# Mutations in an antibody Fv designed against a Cardinium transposase family protein

The target was a transposase family protein from the Cardinium endosymbiont of Tipula unca.

Target sequence (residues cited without a prefix): MALTYKKLSKYPHSLRRLVGIELSQLNAILTSLTPIWSKHLRNSYDRPGRYYKHDLGSMVSLLLIYYRSYTTQEFVGYLFDLDKSNVCRIIKKLEPLLASRF

Starting Fv (heavy chain H: and light chain L:, each numbered sequentially): VH: EVKLEESGGGLVQPGGSLKLSCAASGFTSRGFLESWVRQTPDKRLELVAATFLEGRYTYYPDSVKGRFTISRDRAKNTLYLQMSSLKSEDTAMYYCTRDTMESLGFMGYWGQGTLVTVSA VL: DIVMTQSQKFMSTSVGDRVTVTCKASQNVNKFLAWYQQKPGQSPKGLIYSASNRASGVPDRFIGSGSGTDFTLTISNVQSGDLAEYFCQQYYRSPLTFGAGTKLELK

Computed backbone of the complex, before any changes:
């Protein structure tokens, strides 16, 4: 079963250990990023299934887990059921947005 | 086991330059936040440089922007602060910091500090 | 910039007492709030992260609380080793900013 924000949020203690912040803090970040992310999606050509298979919460969680570990993009992709190219694309898109919050 | 060691502080005249180093050892994770924080003689703490996402993004407050540059050497696991056009207001104890495994962005690790004195 | 205000610069206490240090943020920082302890002649030490979580090795008598703009650090059963300066700091967004500090002294 692939990791998702929904599954992680059911277990806040495990989420904090994996992601490095509390669920409430992750939710605060997601709230601030959602309008920026929604605008980005409206300005991009959307293909069915590509950008919408994983919600913003899952993609931010993936990025934070990647930065907590010395693991590969392939490994975090396995956890979230994404190939390496999709992980790379997610990281490239979300890094500047996440950095703007800190 | 985790350790941060600053070096390179000293006495310098106004307008001078100085390069601080922070050697890190014992870390088992990628850093989200690495920074330089100074403590002025009145004990106030001020972040003067930060790098995020292993150096991909940087921040400088207006008080030092254009004069200070944070950088890192990944091979040596060392963080640097290049300071130029130094002013008497830059006199402080300079600490390097890094976030912890417990919370991204929390400055849980601090070095011992290196003193920078800017006077004529 | 988010201004962190610690309204009391000094607080007097006795061993065994309970003290509460306050910190107010000028804007909502959610729970992205840390407390640092600095003993004389030492570098700051991380004490509390995420407003209420104790860093490794921090005794249970240190209790952080709050969310949004109003935060407290409560030290119960004060020990002589707790006599230090305490700084709050937000890490919600850059610039990451510190309060001016509250020094805990013996009566």
């Amino acid at each position: 079963m692939a990791l998702t924000y929904k599954k992680l949020s059911k277990y806040p203690h495990s989420l904090r250990r994996l992601v490095g912040i509390e669920l409430s803090q992750l939710n605060a970040i997601l709230t601030s990023l959602t309008p920026i992310w929604s605008k980005h999606l409206r300005n991009s050509y959307d293909r069915p299934g590509r950008y919408y298979k994983h919600d913003l919460g899952s993609m931010v969680s993936l990025l934070l887990i990647y930065y907590r570990s010395y693991t590969t993009q392939e490994f975090v992709g396995y956890l979230f059921d994404l190939d390496k190219s999709n992980v790379c694309r997610i990281i490239k898109k979300l890094e500047p947005l996440l950095a703007s919050r800190f | 086991e985790v350790k941060l060691e600053e070096s390179g502080g000293g006495l310098v005249q106004p307008g001078g330059s100085l390069k601080l180093s922070c050697a890190a050892s014992g870390f088992t994770s990628r850093g989200f936040l690495e920074s330089w924080v100074r403590q002025t003689p009145d004990k106030r703490l001020e972040l003067v440089a930060a790098t995020f996402l292993e150096g991909r993004y940087t921040y400088y407050p207006d008080s030092v922007k254009g004069r200070f540059t944070i950088s890192r050497d990944r091979a040596k696991n060392t963080l640097y602060l290049q300071m130029s056009s130094l002013k008497s207001e830059d006199t402080a104890m300079y600490y390097c910091t890094r976030d912890t495994m417990e919370s991204l962005g929390f400055m849980g690790y601090w070095g011992q500090g290196t003193l920078v004195t800017v006077s004529a | 910039d988010i201004v962190m205000t610690q309204s009391q610069k000094f607080m007097s206490t006795s061993v065994g007492d309970r003290v509460t240090v306050t910190c107010k943020a000028s804007q909502n920082v959610n729970k992205f709030l840390a407390w640092y302890q600095q003993k004389p002649g030492q570098s700051p030490k991380g004490l509390i992260y995420s407003a209420s979580n104790r860093a490794s090795g921090v005794p249970d008598r240190f209790i952080g609380s709050g969310s949004g703009t109003d935060f407290t650090l409560t030290i119960s059963n004060v020990q002589s080793g707790d006599l230090a300066e305490y700084f709050c700091q937000q890490y919600y967004r850059s610039p990451l900013t510190f309060g001016a500090g509250t020094k805990l002294e013996l009566k």

All structures and binding effects described here, however plausible, were computed rather than measured.

## Step 1: H:p.Arg56Phe, H:p.Glu102Asp and L:p.Leu96Val

In the starting design, H:Arg56 formed a salt bridge with the target's Glu95 and a hydrogen bond with Tyr67. H:Glu102 only grazed Arg16, Gly20 and Arg68, as L:Leu96 did Phe102. Changing them to phenylalanine, aspartate and valine, respectively, gave a variant that ranked far worse than the start. No reliable pose emerged. Loss of the salt bridge was a plausible cause, although the mutations were not tested separately.

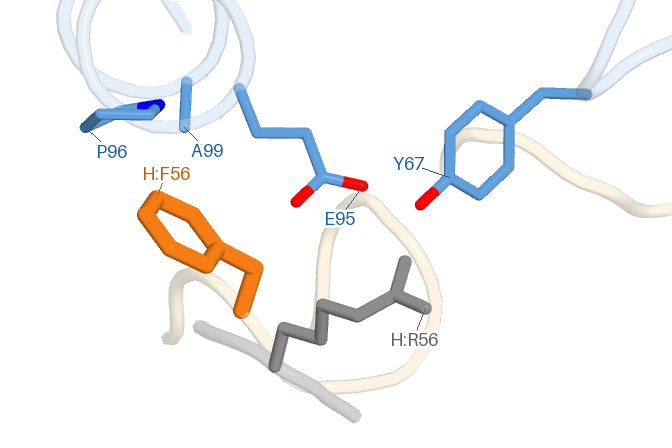
H:p.Arg56Phe is shown near Tyr67, Glu95, Pro96 and Ala99, with the old side chain gray, the new one orange and target residues blue. These views use one predicted model apiece and draw its polar contacts as dashes; the discussion ignores those that don't recur across predictions.

## Step 2: H:p.Glu102Trp and H:p.Leu104His

Tryptophan replaced the loosely engaged H:Glu102, and histidine replaced H:Leu104, which rested against Leu64. The pair underperformed the starting design in silico and could not be placed on the target with confidence. Either the added bulk or a polar ring beside nonpolar Leu64 may have unsettled CDR-H3.

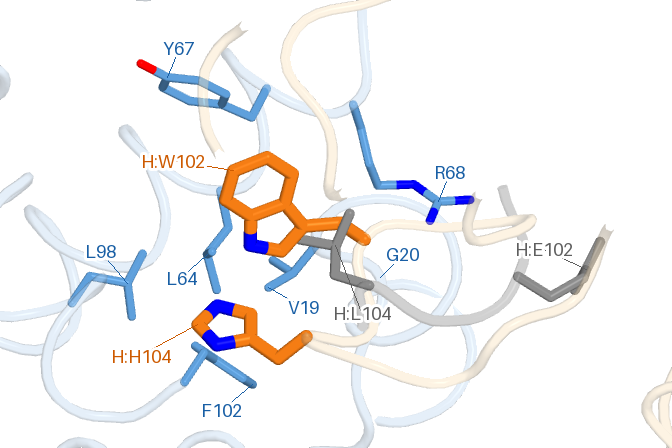
H:p.Leu104His and H:p.Glu102Trp are overlaid on the earlier pose, near Gly20, Leu64, Tyr67 and Arg68.

## Step 3: H:p.Phe32Leu

H:Phe32 in CDR-H1, which lay against the target's last residue, Phe102, was changed to leucine. This mutation ranked far better than the start and gave the new running best.

H:Leu32 packed against Tyr67 and Arg68 instead, and nearby H:Arg30 gained packing and backbone hydrogen bonds with Arg68. The hydrogen bond from H:Ser29 to Tyr70 was lost, along with contacts at Leu64 and Ala28. The smaller, still nonpolar side chain probably let the loop settle against the helix end at Tyr67 and Arg68.

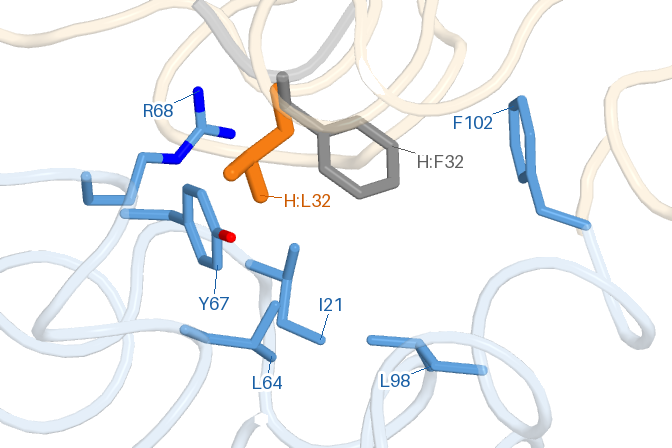
H:p.Phe32Leu is shown with Leu64, Tyr67, Arg68 and Phe102.

## Step 4: H:p.Arg30Tyr and H:p.Tyr59Arg

Tyrosine replaced H:Arg30, which lay along Tyr67, Arg68 and Tyr70 and hydrogen-bonded to Arg68 and Ser69. Arginine replaced H:Tyr59, which touched Phe102 and bonded to the Ala99 backbone. The result ranked worse than the running best.

H:Arg59 kept its predecessor's contacts and added a bond to the Phe102 backbone, but H:Tyr30 retained only the packing against Tyr70. The likelier cost was therefore the lost hydrogen bonding of H:Arg30.

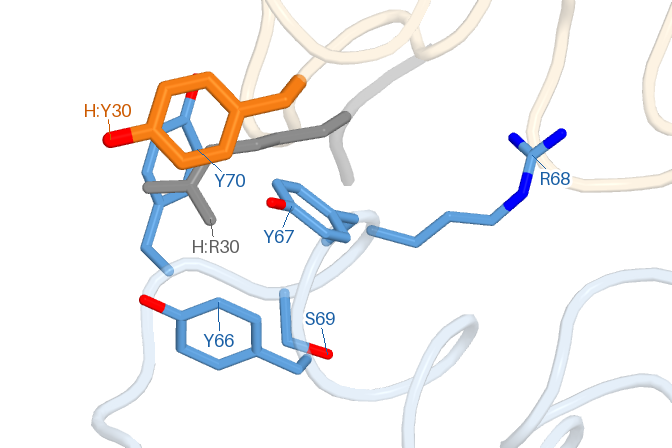
H:p.Arg30Tyr is shown beside target residues Tyr66 to Tyr70.

## Step 5: H:p.Arg56Lys and L:p.Ser94Lys

Lysines were introduced at H:Arg56, the salt-bridge partner of Glu95, and at L:Ser94, which bonded to the Phe102 backbone. The variant ranked about level with the running best and was not kept.

H:Lys56 preserved the salt bridge and bonded to Tyr67. L:Lys94 bonded to the backbones of Ala99 and Arg101 and packed against Ser100 and Phe102. H:Tyr59 lost its own bond to Ala99, so gains and losses may have cancelled.

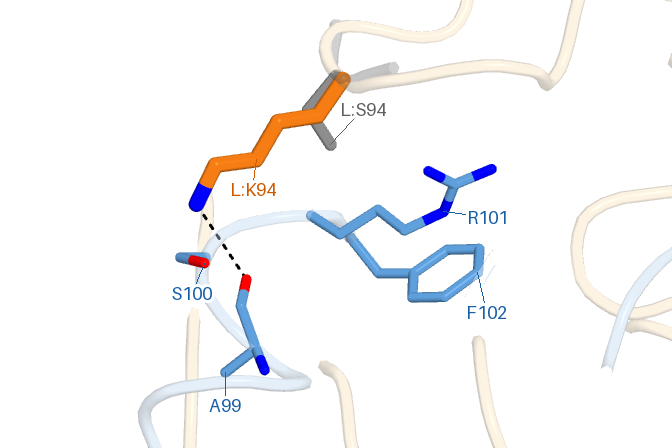
L:p.Ser94Lys is shown with Ala99, Ser100, Arg101 and Phe102.

## Step 6: L:p.Lys31Asn

L:Lys31 in CDR-L1, which had no stable contact with the target, became asparagine. In silico, the mutant underperformed the running best by a wide margin.

L:Asn31 only brushed Ser24 and Gln25. L:Tyr49 and L:Ser50 gained hydrogen bonds to Glu22 and Gln25, while the heavy chain lost contacts with Arg68, Ala99 and Glu22. These exchanges did not clearly explain so large a drop.

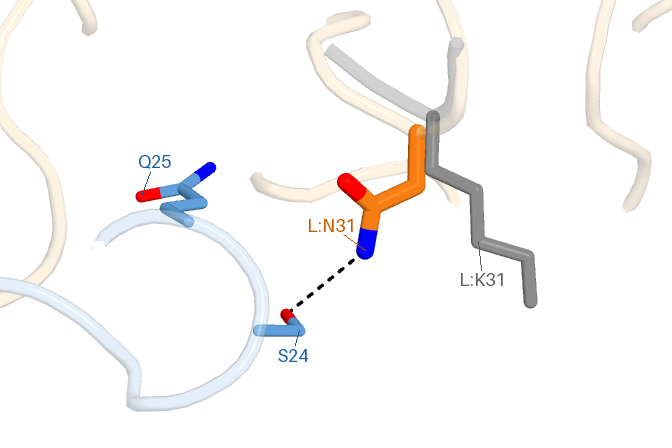
L:p.Lys31Asn is shown next to Ser24 and Gln25.

## Step 7: H:p.Leu32Phe and L:p.Arg93Asn

H:Leu32, packed against Tyr67 and Arg68, reverted to phenylalanine, and asparagine replaced L:Arg93, which sat near the like-charged Arg101. This combination ranked far worse than the running best.

The pose shifted, with H:Phe32 meeting Leu98 and Phe102 and H:Arg30 losing its hold on Arg68. L:Asn93 made a backbone hydrogen bond with Arg101. In light of step 3, the reversion probably outweighed any relief of charge repulsion.

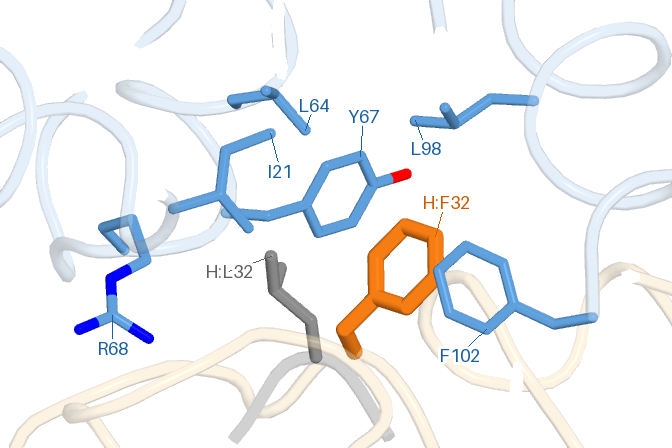
H:p.Leu32Phe is shown among Tyr67, Arg68, Leu98 and Phe102.

## Step 8: L:p.Ser94Lys

L:Ser94 in CDR-L3, hydrogen-bonded to the Phe102 backbone, was changed to lysine on its own. The ranking was essentially unchanged, and the running best stood. The lysine bonded to the Ala99 and Arg101 backbones and lay against Arg101 and Phe102. H:Tyr59 again lost its bond to Ala99, suggesting that one donor had simply displaced another.

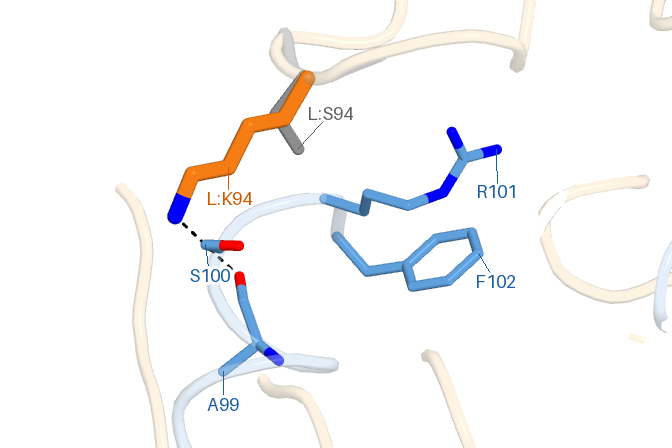
L:p.Ser94Lys is shown beside target residues Ala99 to Phe102.

## Step 9: H:p.Ser29Phe, H:p.Gly105Leu and L:p.Lys31Asn

H:Ser29 made only marginal contact with Arg68 and Tyr70, H:Gly105 scarcely reached Phe102, and L:Lys31 had no steady partner. With phenylalanine, leucine and asparagine in their respective places, the variant outperformed the running best in silico, and all three mutations were carried forward.

In a shifted pose, H:Phe29 packed against Arg68 and Ser69 and bonded through its backbone to Tyr70. H:Leu105 met Phe102, and L:Asn31 hydrogen-bonded to Ser24 and Gln25. H:Arg30 traded its Arg68 contacts for new ones with Tyr66 and Tyr67. The larger nonpolar side chains plausibly filled unused space, but no single mutation could be credited. Because the asparagine alone had fared badly in step 6, its fit appeared to depend on the new pose.

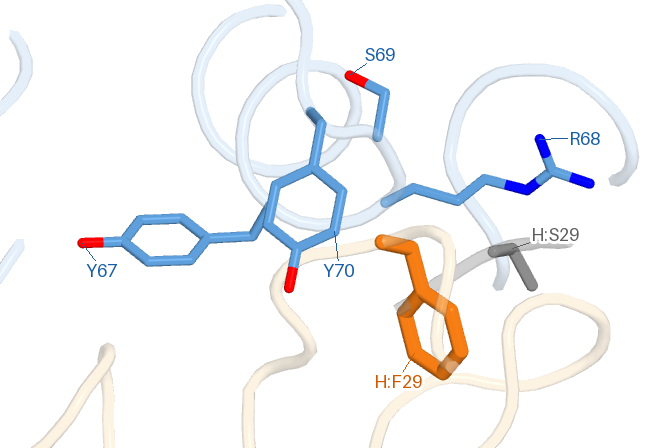
H:p.Ser29Phe is shown with Tyr67, Arg68, Ser69 and Tyr70.

## Step 10: H:p.Leu32Arg, H:p.Ser103Val and L:p.Phe32Leu

Arginine replaced H:Leu32, which contacted Tyr67, and valine replaced H:Ser103, which skimmed Gly20. Leucine replaced L:Phe32, which rested on Gln25 and Ile29. Against the new running best, the variant ranked worse.

H:Arg32 bonded to the backbones of Val19, Gly20 and Leu64, and H:Val103 touched Glu22. However, L:Leu32 did not reach Ile29, H:Phe29 left Arg68 and Ser69, and H:Arg30 lost a bond to Tyr66. The new contacts apparently did not make up for these losses.

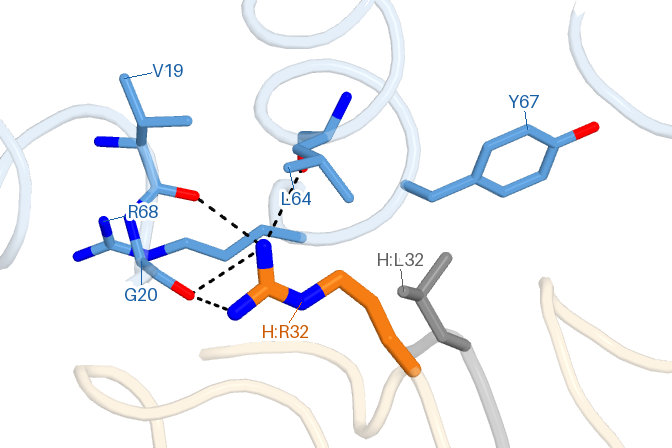
H:p.Leu32Arg is shown with Val19, Gly20, Leu64, Tyr67 and Arg68.

## Step 11: L:p.Phe32Met

The ring of L:Phe32, lying on the helix at Gln25 and Ile29, was exchanged for a methionine side chain. A far worse ranking than the running best followed. L:Met32 found no lasting contact, and CDR-H1 lost interactions with Ser69 and Tyr66 as H:Arg30 returned to Arg68. A broad, rigid ring may have braced the whole pose in a way that a flexible chain could not.

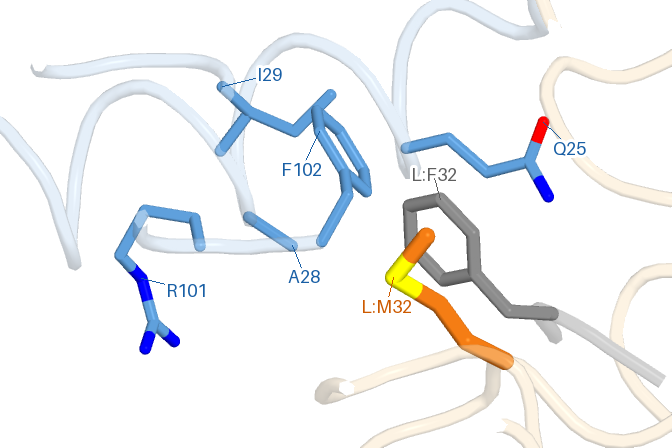
L:p.Phe32Met is shown near Gln25, Ala28, Ile29, Arg101 and Phe102.

## Step 12: H:p.Gly31Phe and L:p.Asn53His

H:Gly31, whose backbone bonded to that of Tyr67, became phenylalanine, and L:Asn53, a hydrogen-bond partner of Glu22, became histidine. Together they heavily underperformed the running best in silico.

The histidine kept the Glu22 bond, whereas H:Phe31 had no stable contact and its neighbours lost interactions with Tyr66, Arg68 and Ser69. This pointed to the glycine, whose small size and flexibility probably let the loop approach closely, though that mutation was not isolated.

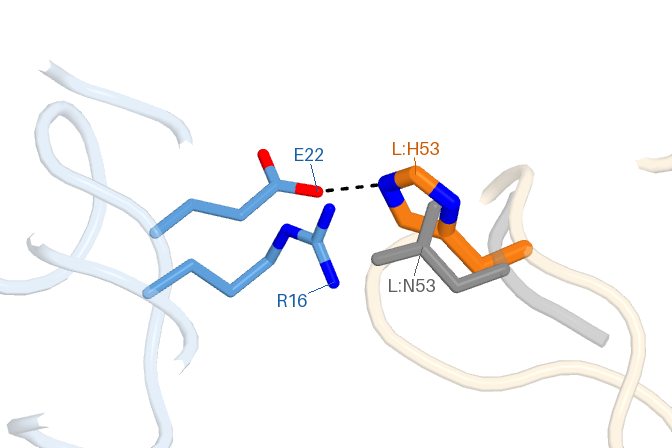
L:p.Asn53His is shown with Arg16 and Glu22.

## Step 13: H:p.Arg56Lys and L:p.Ser94Lys

The two lysines of step 5 were applied to the current running best, where H:Arg56 engaged Tyr67 and Glu95 and L:Ser94 both touched and hydrogen-bonded to Phe102. This time the variant ranked better and became the running best.

H:Lys56 kept the hydrogen bond and salt bridge and added packing against Glu95. L:Lys94 bonded to the Ala99 and Arg101 backbones while contacting Phe102, and L:Arg93 no longer sat close to Arg101. Reduced repulsion, with no accompanying loss at H:Tyr59, may explain the difference from step 5.

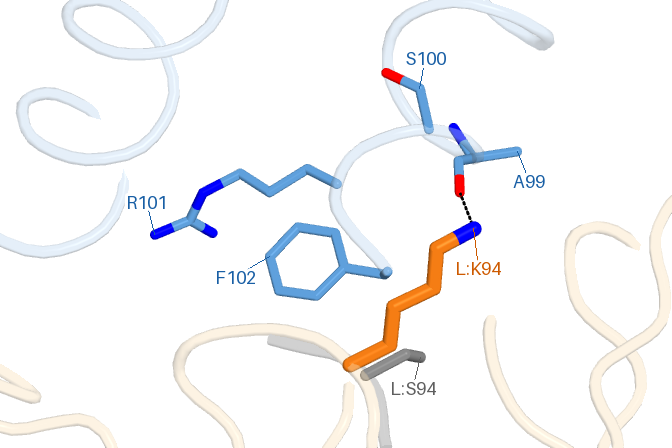
L:p.Ser94Lys is shown alongside Ala99, Ser100, Arg101 and Phe102.

## Step 14: H:p.Arg30Ser

H:Arg30 hydrogen-bonded to the backbones of Tyr66, Tyr67, Ser69 and Thr71 and packed among Tyr66, Tyr67 and Tyr70. Shortened to serine, it gave a design that ranked far worse than the running best. Only a bond to the Tyr67 backbone and contact with Tyr70 remained, and H:Phe29 also disengaged. Arginine's reach and multiple hydrogen-bond donors thus appeared to anchor the loop.

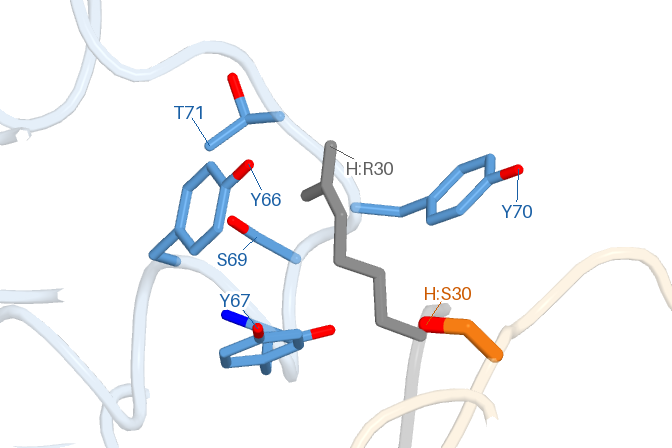
H:p.Arg30Ser is shown with Tyr66, Tyr67, Ser69, Tyr70 and Thr71.

## Step 15: H:p.Arg30Phe, H:p.Leu32Tyr and L:p.Phe32Leu

Phenylalanine replaced H:Arg30 in its network between Tyr66 and Thr71, tyrosine replaced H:Leu32 against Tyr67, and leucine replaced L:Phe32 against Gln25 and Ile29. The variant sharply underperformed the running best in silico, and its pose was uncertain. Each mutation plausibly contributed, since earlier steps had shown all three positions to be sensitive.

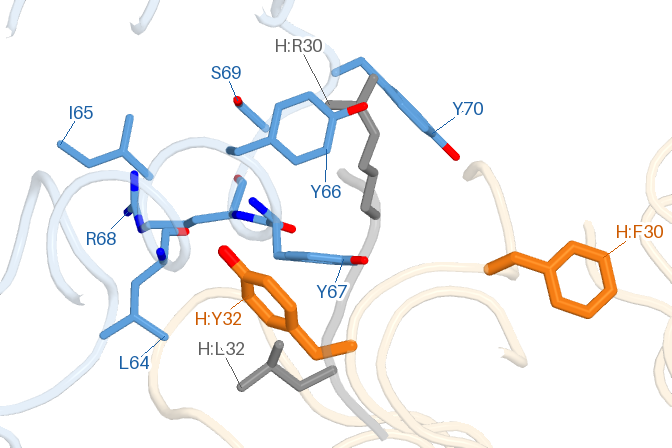
H:p.Arg30Phe and H:p.Leu32Tyr are overlaid on the earlier pose, beside target residues Leu64 to Tyr70.

## The resulting design and what the predictions favored

The best design came from step 13. It carried H:p.Ser29Phe, H:p.Phe32Leu, H:p.Arg56Lys, H:p.Gly105Leu, L:p.Lys31Asn and L:p.Ser94Lys, ranked far better than the start and had a confidently predicted interface.

Final sequence: VH: EVKLEESGGGLVQPGGSLKLSCAASGFTFRGLLESWVRQTPDKRLELVAATFLEGKYTYYPDSVKGRFTISRDRAKNTLYLQMSSLKSEDTAMYYCTRDTMESLLFMGYWGQGTLVTVSA VL: DIVMTQSQKFMSTSVGDRVTVTCKASQNVNNFLAWYQQKPGQSPKGLIYSASNRASGVPDRFIGSGSGTDFTLTISNVQSGDLAEYFCQQYYRKPLTFGAGTKLELK

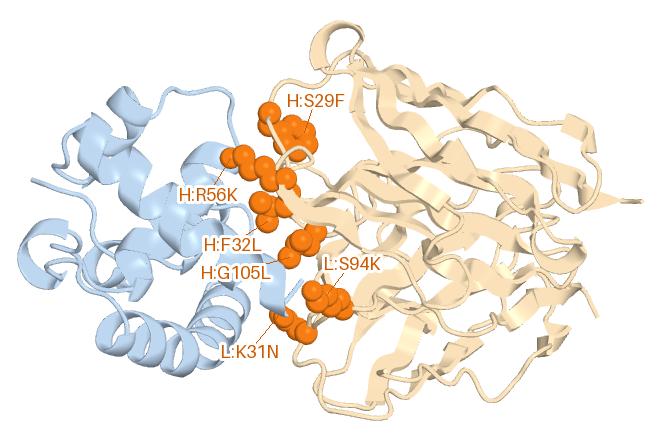
The whole final complex is shown with the target pale blue, the binder pale orange and the side chains that differ from the start as orange spheres.

Above all, the predictions favored a CDR-H1 fitted closely to the target from Tyr66 to Thr71. Single mutations supported a long hydrogen-bond donor at H:Arg30 and a medium-sized nonpolar residue at H:Leu32. Combined mutations also suggested an aromatic ring at H:Phe29 and no side chain at H:Gly31.

On the helix bearing Gln25 and Ile29, the models preferred aromatic L:Phe32, with polar L:Asn31 fitting only alongside other changes. Near the target's C terminus, the favored design paired positively charged H:Lys56 with Glu95, set nonpolar H:Leu105 against Phe102 and reached the Ala99 backbone with L:Lys94, although these gains all came in combination.

The predictions argued against replacing H:Arg30 or L:Phe32 and, with less direct evidence, against enlarging H:Gly31 or removing the charge facing Glu95. Every variant with a residue larger than leucine in place of H:Leu32 ranked worse, and contacts added elsewhere did not compensate when CDR-H1 lost its fit.